Biochemist: The target is a MarR family winged helix-turn-helix transcriptional regulator from Pseudonocardiaceae: MSTHSAATAVELGEHLGVTKQAAVQLVDELDRRGYVERRPHPHDRRSRLVALTPRGWQCIHRVVEAWTEIEQEWARLIGTQRLRDLHDDLATLTDHTADGRRVPLRPVW

The starting binder is a nanobody, numbered sequentially rather than by an antibody scheme: QVQLVESGGGLVQAGGSLRLSCAASGIRHSVLLFAWYRQDPGKQRALVARILSAVLADYDDSVKGRFTISRDNAKNTVHLQMNSLKPEDTAVYYCNAVGLFFFRQYWGQGTQVTVSS

How does it sit?

Structural biologist: CDR3 lays Phe101, Phe102 and Phe103 against target helices around Trp67 and Leu90. CDR2 meets target Trp57 and the N-terminal loop, and CDR1's Arg28 pairs with target Asp95. These structures, and every change in binding, are computed by a model rather than measured.

Biochemist: What about Leu33Thr, Tyr59Leu and Arg104His together?

Structural biologist: Leu33 rests on target Trp57, Tyr59 grazes target Ser5, and Arg104 salt-bridges target Glu71. The mutant matches the baseline in silico and isn't kept. His104 hydrogen-bonds to Glu71, perhaps standing in for the salt bridge.

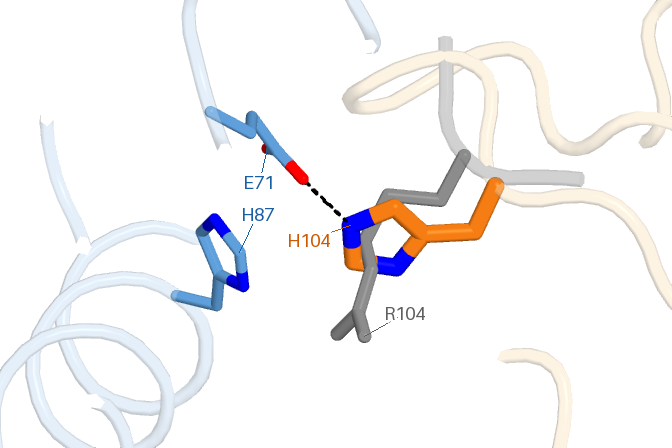
Arg104His beside target Glu71 and His87, with the old side chain gray, the new orange and target residues blue. These views use one predicted model apiece and draw its polar contacts as dashes; the text follows the consensus of the predictions, so the two can differ.

Biochemist: And Asp58Gly, Tyr59Ser and Phe101Val?

Structural biologist: Asp58 lies against target Trp57, Tyr59 brushes Ser5, and Phe101 covers target His87, Leu90 and Ala91. Predicted binding is about the same, so the baseline stays. Val101 reaches the same residues, suggesting a ring is optional there.

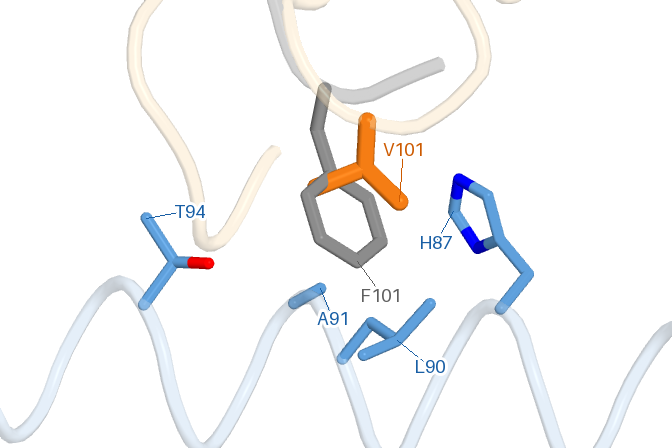
Phe101Val with target His87, Leu90, Ala91 and Thr94.

Biochemist: Leu52Gln on its own?

Structural biologist: Binder Leu52 nestles among the target's Leu52, Trp57 and Ile60. The mutant underperforms in silico. Glutamine gains a hydrogen bond to the target backbone but loses Ile60, and the pose shifts. A polar amide probably suits this greasy patch poorly.

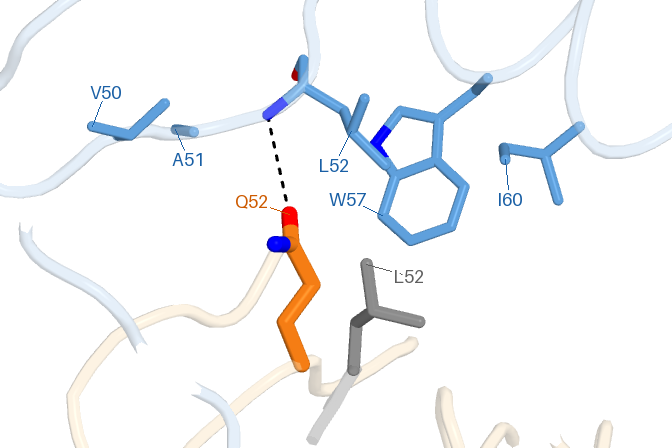
Leu52Gln with target Leu52, Trp57 and Ile60.

Biochemist: Leu52Tyr, with Ala57Val and Val98Ile?

Structural biologist: Besides Leu52's patch, that involves Ala57's backbone hydrogen bond to target Ser5 and Val98's contact with target Val64. It is a far poorer predicted binder. The model cannot place it reliably, so there are no contacts to explain why.

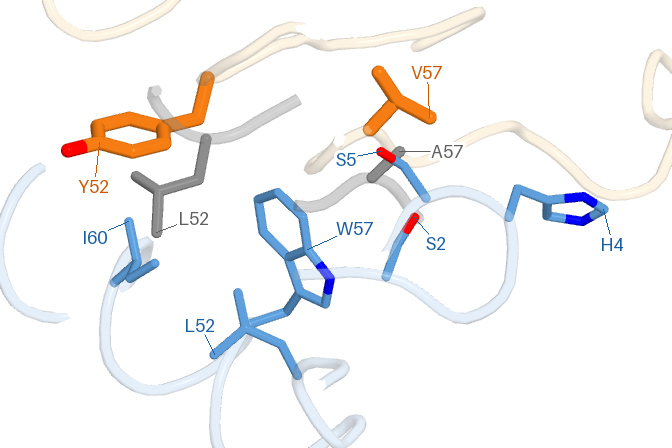
Ala57Val and Leu52Tyr with target Ser5, Leu52, Trp57 and Ile60.

Biochemist: What does Phe102Ile do?

Structural biologist: Phe102 sits among target Trp67, His87 and Leu90. Replacing it gives a poorer predicted binder. Isoleucine loses Leu90, and neighboring binder residues lose contacts too, so the broad ring likely fills this space better.

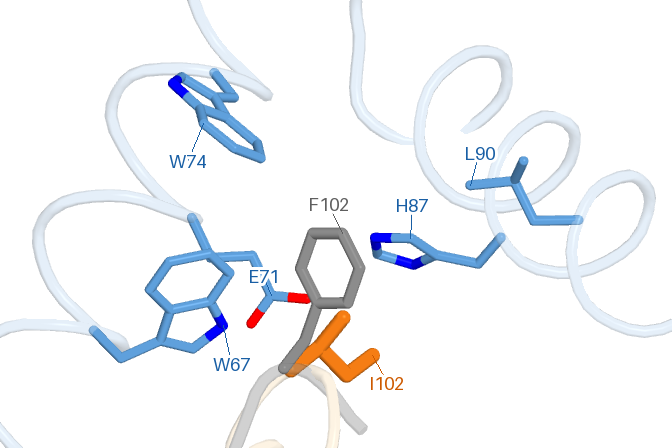
Phe102Ile with target Trp67, His87 and Leu90.

Biochemist: Arg28Lys, Leu33Tyr and Val98Ile?

Structural biologist: Arg28 has its salt bridge and a hydrogen bond to target Thr92, while Leu33 touches Trp57 and Val98 touches Val64. This mutant underperforms in silico. Lys28 loses both polar interactions, Tyr33 moves to target His61, and Ile98 keeps Val64. The blame can't be assigned to one mutation.

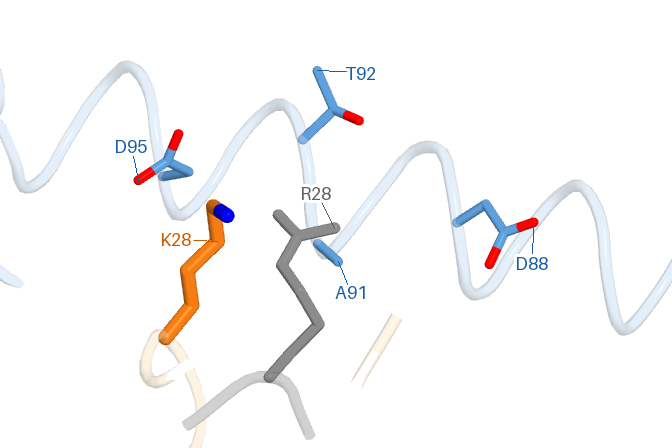
Arg28Lys with target Ala91, Thr92 and Asp95.

Biochemist: How about Arg50Gln?

Structural biologist: Arg50 leans on target Trp57. The mutant outperforms in silico and becomes the baseline. Gln50 keeps that contact and hydrogen-bonds to target His61. A shorter, neutral side chain may fit better here.

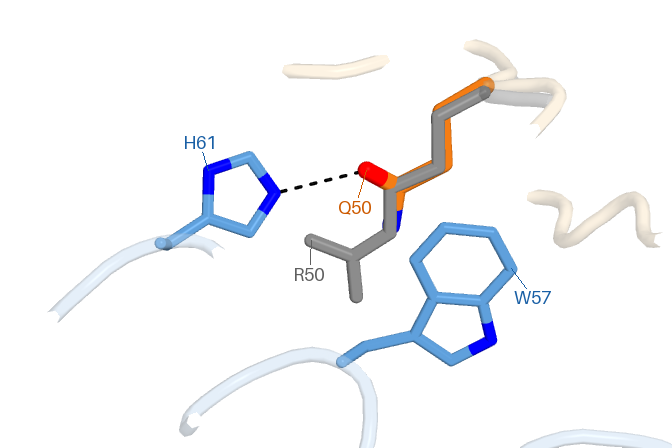
Arg50Gln with target Trp57 and His61.

Biochemist: Then Leu32Phe, Leu33Met and Ala57Pro?

Structural biologist: Leu32 has no stable contact, Leu33 now only grazes target Trp57 and His61, and Ala57 bonds to target Ser5. This is a better predicted binder, and all three mutations carry forward. Phe32 reaches target Ile60, Met33 makes light contact, and Pro57, lacking an amide hydrogen, loses the backbone bond. The added hydrophobic packing may help, though no mutation is isolated.

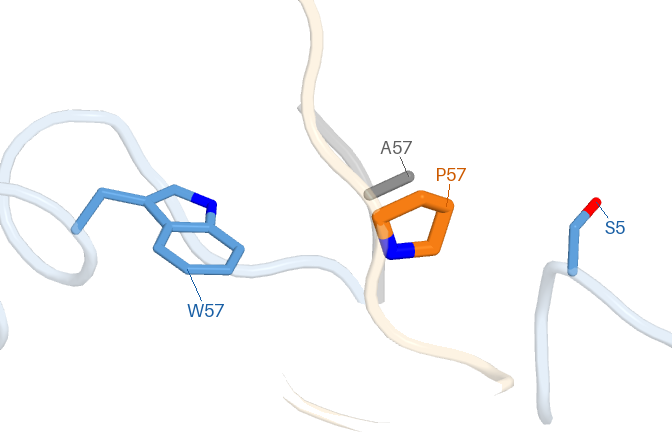
Ala57Pro with target Ser5 and Trp57.

Biochemist: What if Gln50Arg restores the original residue?

Structural biologist: Gln50 contacts target Trp57 and His61. The reversal underperforms in silico. Arginine now hydrogen-bonds to His61 too, so that bond alone can't explain glutamine's advantage. Size or charge may matter, and CDR2 loses contacts with target Ala6 and Leu12.

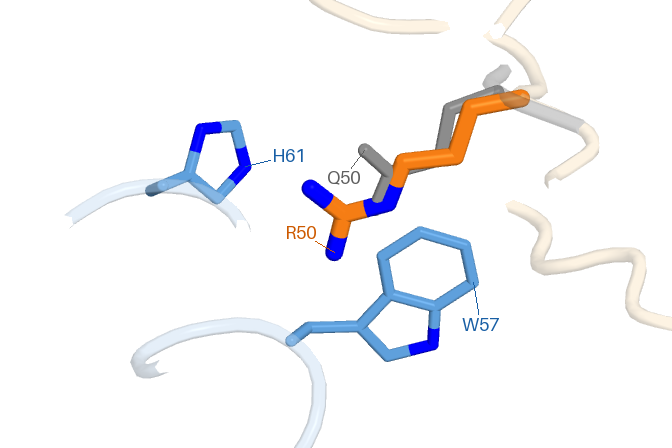
Gln50Arg with target Trp57 and His61.

Biochemist: Val55Glu?

Structural biologist: Val55 touches target Ala6, Ala7 and His15. The mutant is a comparable predicted binder and isn't adopted. Glutamate only skims the target's N-terminal loop, but binder Ser53 and Ala54 pick up His15, possibly compensating.

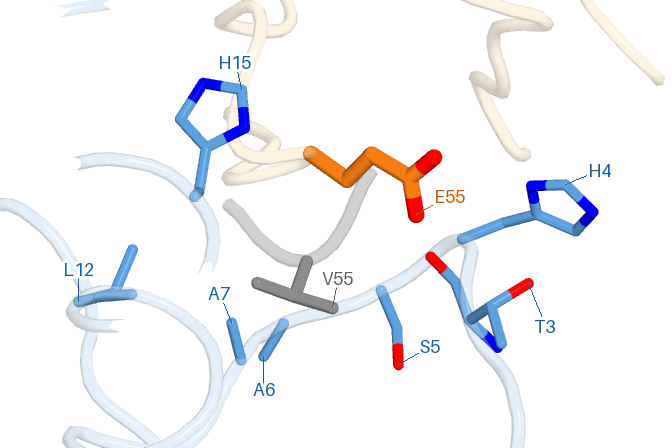
Val55Glu with target Ser5, Ala6, Ala7 and His15.

Biochemist: Ser30Leu, Val55Thr and Leu56Tyr?

Structural biologist: Ser30 has no regular partner, Val55 has those same contacts, and Leu56 meets target Leu12 and Leu52. The result is a poorer predicted binder. The pose shifts, Tyr56 lies along the target strands at Arg39 and Leu49, and binder Leu52 leaves target Ile60. The new contacts apparently don't repay the rearrangement.

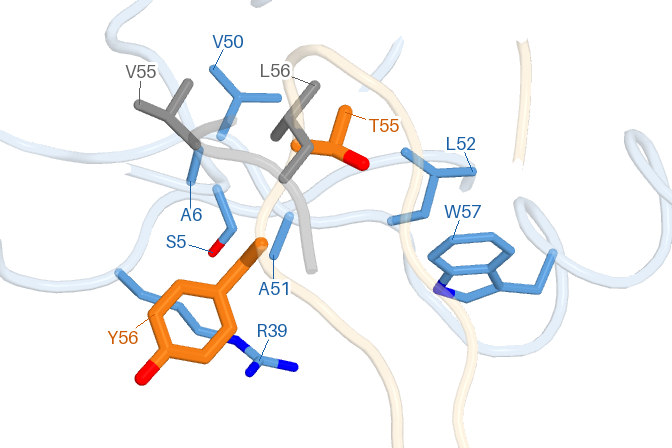
Leu56Tyr and Val55Thr with target Arg39, Val50, Ala51 and Leu52.

Biochemist: Leu52Phe alone?

Structural biologist: The leucine still sits among target Leu52, Trp57 and Ile60. The mutant underperforms badly in silico. Phenylalanine retains only Trp57. Taken with glutamine and the tyrosine combination, this suggests the site wants a compact aliphatic shape as well as hydrophobicity.

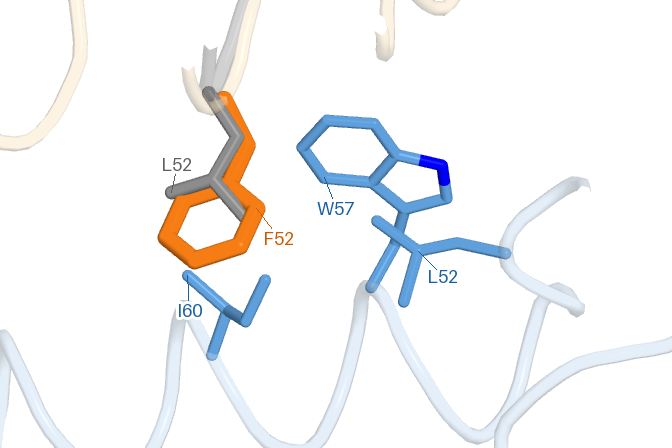
Leu52Phe with target Leu52, Trp57 and Ile60.

Biochemist: And Asp58Tyr?

Structural biologist: Asp58 borders target Trp57. Tyrosine makes a poorer predicted binder. It also touches Trp57, and the contacts offer no clear explanation.

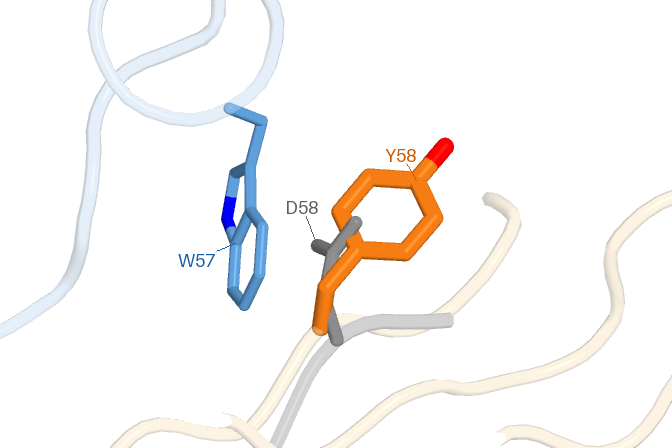
Asp58Tyr with target Trp57.

Biochemist: Arg28Tyr, Met33Gly and Gln50Met?

Structural biologist: Arg28 holds target Thr92 and Asp95, Met33 brushes target Ile60, and Gln50 bonds to His61. In silico, the mutant underperforms by a wide margin. The salt bridge and His61 bond vanish, Gly33 has no steady contact, and the pose moves. Losing polar anchors at separate sites plausibly contributes.

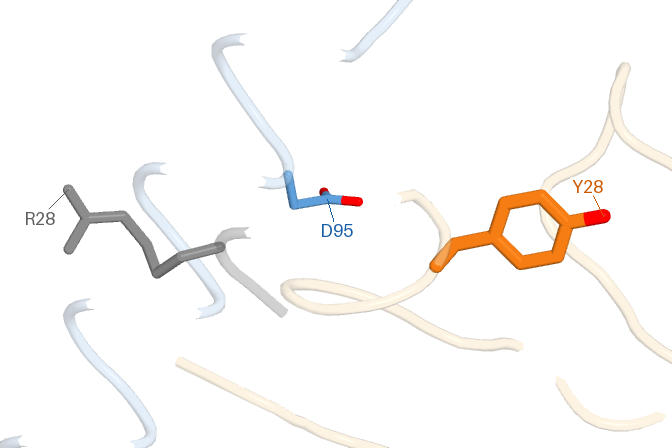
Arg28Tyr with target Asp95, the old binder overlaid on the new pose.

Biochemist: Arg28Lys with Val55Gly and Leu100Gly?

Structural biologist: Arg28 has those anchors, Val55 touches Ala6, Ala7 and His15, and Leu100 grazes the target's tail near Leu105. The mutant is level in silico, and the baseline stands. The new residues make little contact, but the pose shifts and binder Ser53 and Ala54 take up His15. That may offset the losses, and it shows the salt bridge isn't always needed in the model.

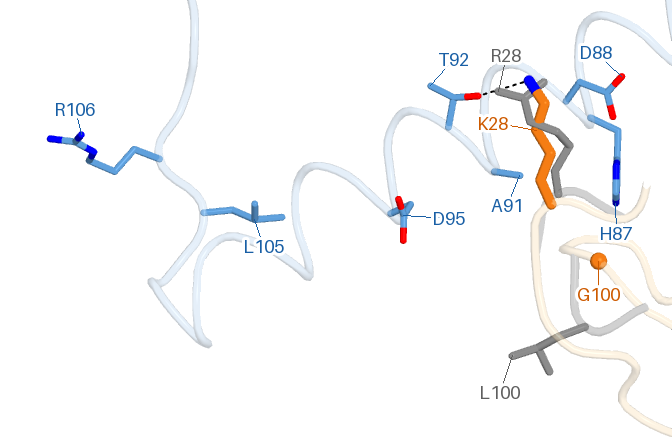
Arg28Lys and Leu100Gly with target His87, Thr92, Asp95 and Leu105.

Biochemist: Ala54Val?

Structural biologist: Ala54 barely reaches target His4 and Ser5. Valine gives a better predicted binder, which becomes the baseline. The pose shifts, Val54 settles on target Leu12 and His15, and Val55 forms a backbone bond with target Ala6. The larger hydrophobic group probably anchors CDR2 on this helix, although binder Leu52 gives up some packing.

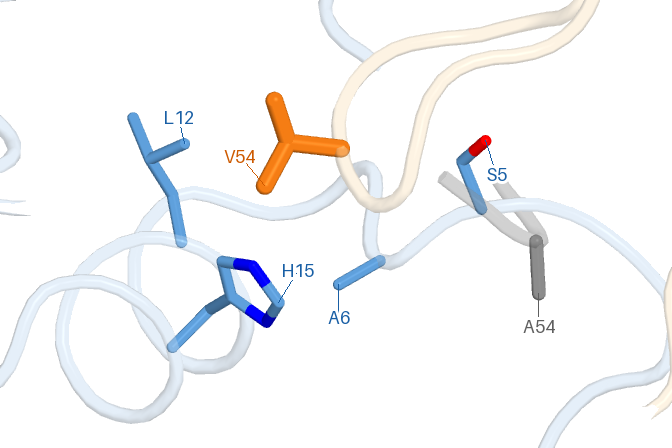
Ala54Val with target Ser5, Ala6, Leu12 and His15, the old binder overlaid on the new pose.

Biochemist: Next door, Ser53Leu?

Structural biologist: Ser53 now pairs its backbone with target Ala6. The mutant underperforms in silico. Leucine reaches target Leu105, but the pose changes, the pairing goes, and Val54 leaves Leu12. Extra bulk seems to unseat the loop.

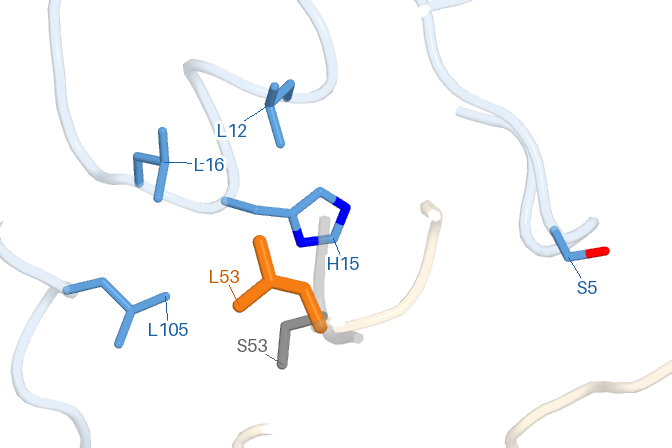
Ser53Leu with target Leu12, His15 and Leu105.

Biochemist: Arg28Phe, Ser53Gln and Asp58Leu?

Structural biologist: Arg28 bonds to target Asp88, Thr92 and Asp95, Ser53 to Ala6, and Asp58 touches Trp57. This is a much poorer predicted binder. Phe28 offers only packing, Gln53 trades Ala6 for His15, and Leu58 stays on Trp57. Lost hydrogen bonds in both loops are a plausible cause.

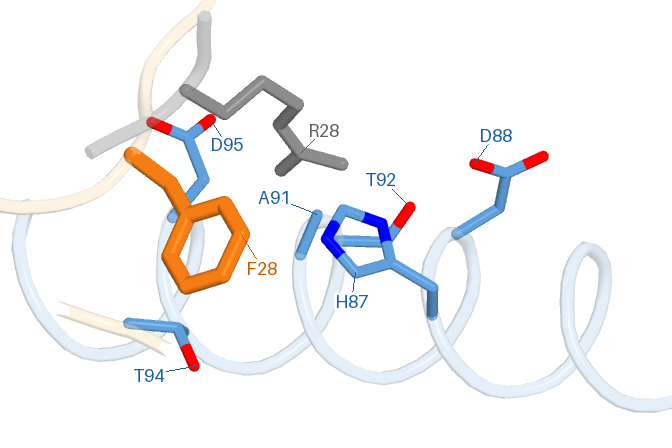
Arg28Phe with target Asp88, Ala91, Thr92 and Asp95.

Biochemist: Val55Gly by itself?

Structural biologist: Val55 now bonds to target Ser5 and Ala6 and packs against target Val50 and Leu52. The mutant underperforms in silico. Glycine keeps backbone bonds but loses the packing, and binder Leu56 loses its pairing with target Val50. Valine seems to matter more in this pose than before Ala54Val, when substitutions were sometimes tolerated.

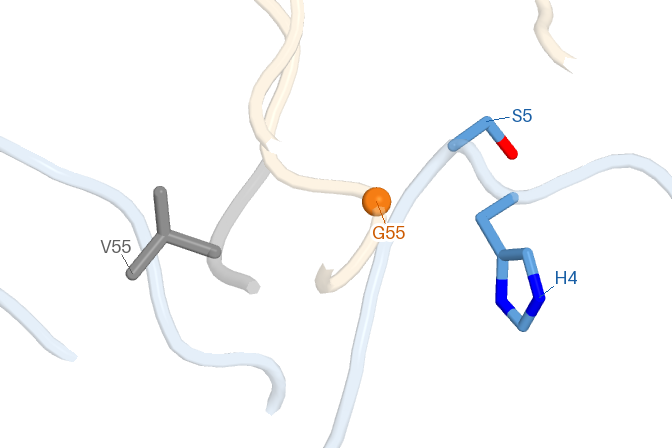
Val55Gly with target His4 and Ser5, the old binder overlaid on the new pose.

Biochemist: Which design is best overall?

Structural biologist: The one carrying Leu32Phe, Leu33Met, Arg50Gln, Ala54Val and Ala57Pro. It is a far better predicted binder than the start, with a confidently modelled interface: QVQLVESGGGLVQAGGSLRLSCAASGIRHSVFMFAWYRQDPGKQRALVAQILSVVLPDYDDSVKGRFTISRDNAKNTVHLQMNSLKPEDTAVYYCNAVGLFFFRQYWGQGTQVTVSS

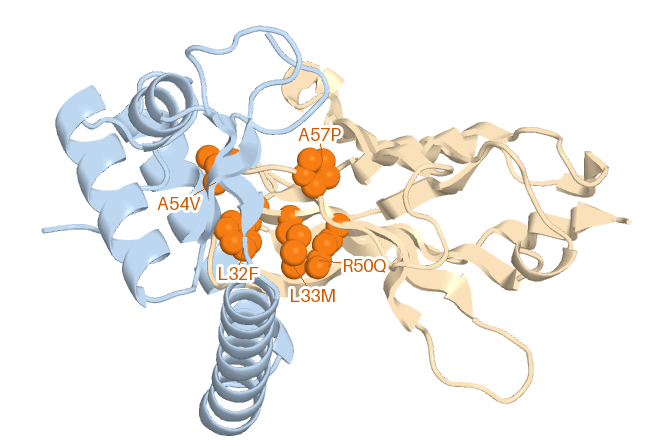
The final complex, with the target pale blue, the binder pale orange and side chains that differ from the start as orange spheres.

Biochemist: So what does this target want?

Structural biologist: The predictions favor hydrophobic CDR3 side chains on the target helices, especially an aromatic ring at binder position 102 against Trp67, His87 and Leu90. Phe103 and Val98 cover target Val64, while positions 101 and 104 appear more tolerant. In CDR2, they favor neutral Gln50 by target His61, Leu52 on target Trp57, small Ser53, and valines at 54 and 55, with backbone pairing to target Ala6 and Val50. In CDR1, Phe32 and Met33 cover target Ile60, though their benefit is seen only together with Pro57, and arginine is the safest choice at 28, facing target Asp95.

They disfavor aromatic residues or glutamine at binder position 52, arginine at 50, bulk at 53, tyrosine at 58, isoleucine at 102, and glycine at 55 once Val54 is present. Aromatic residues at 28 also look risky, though they appear only in combinations.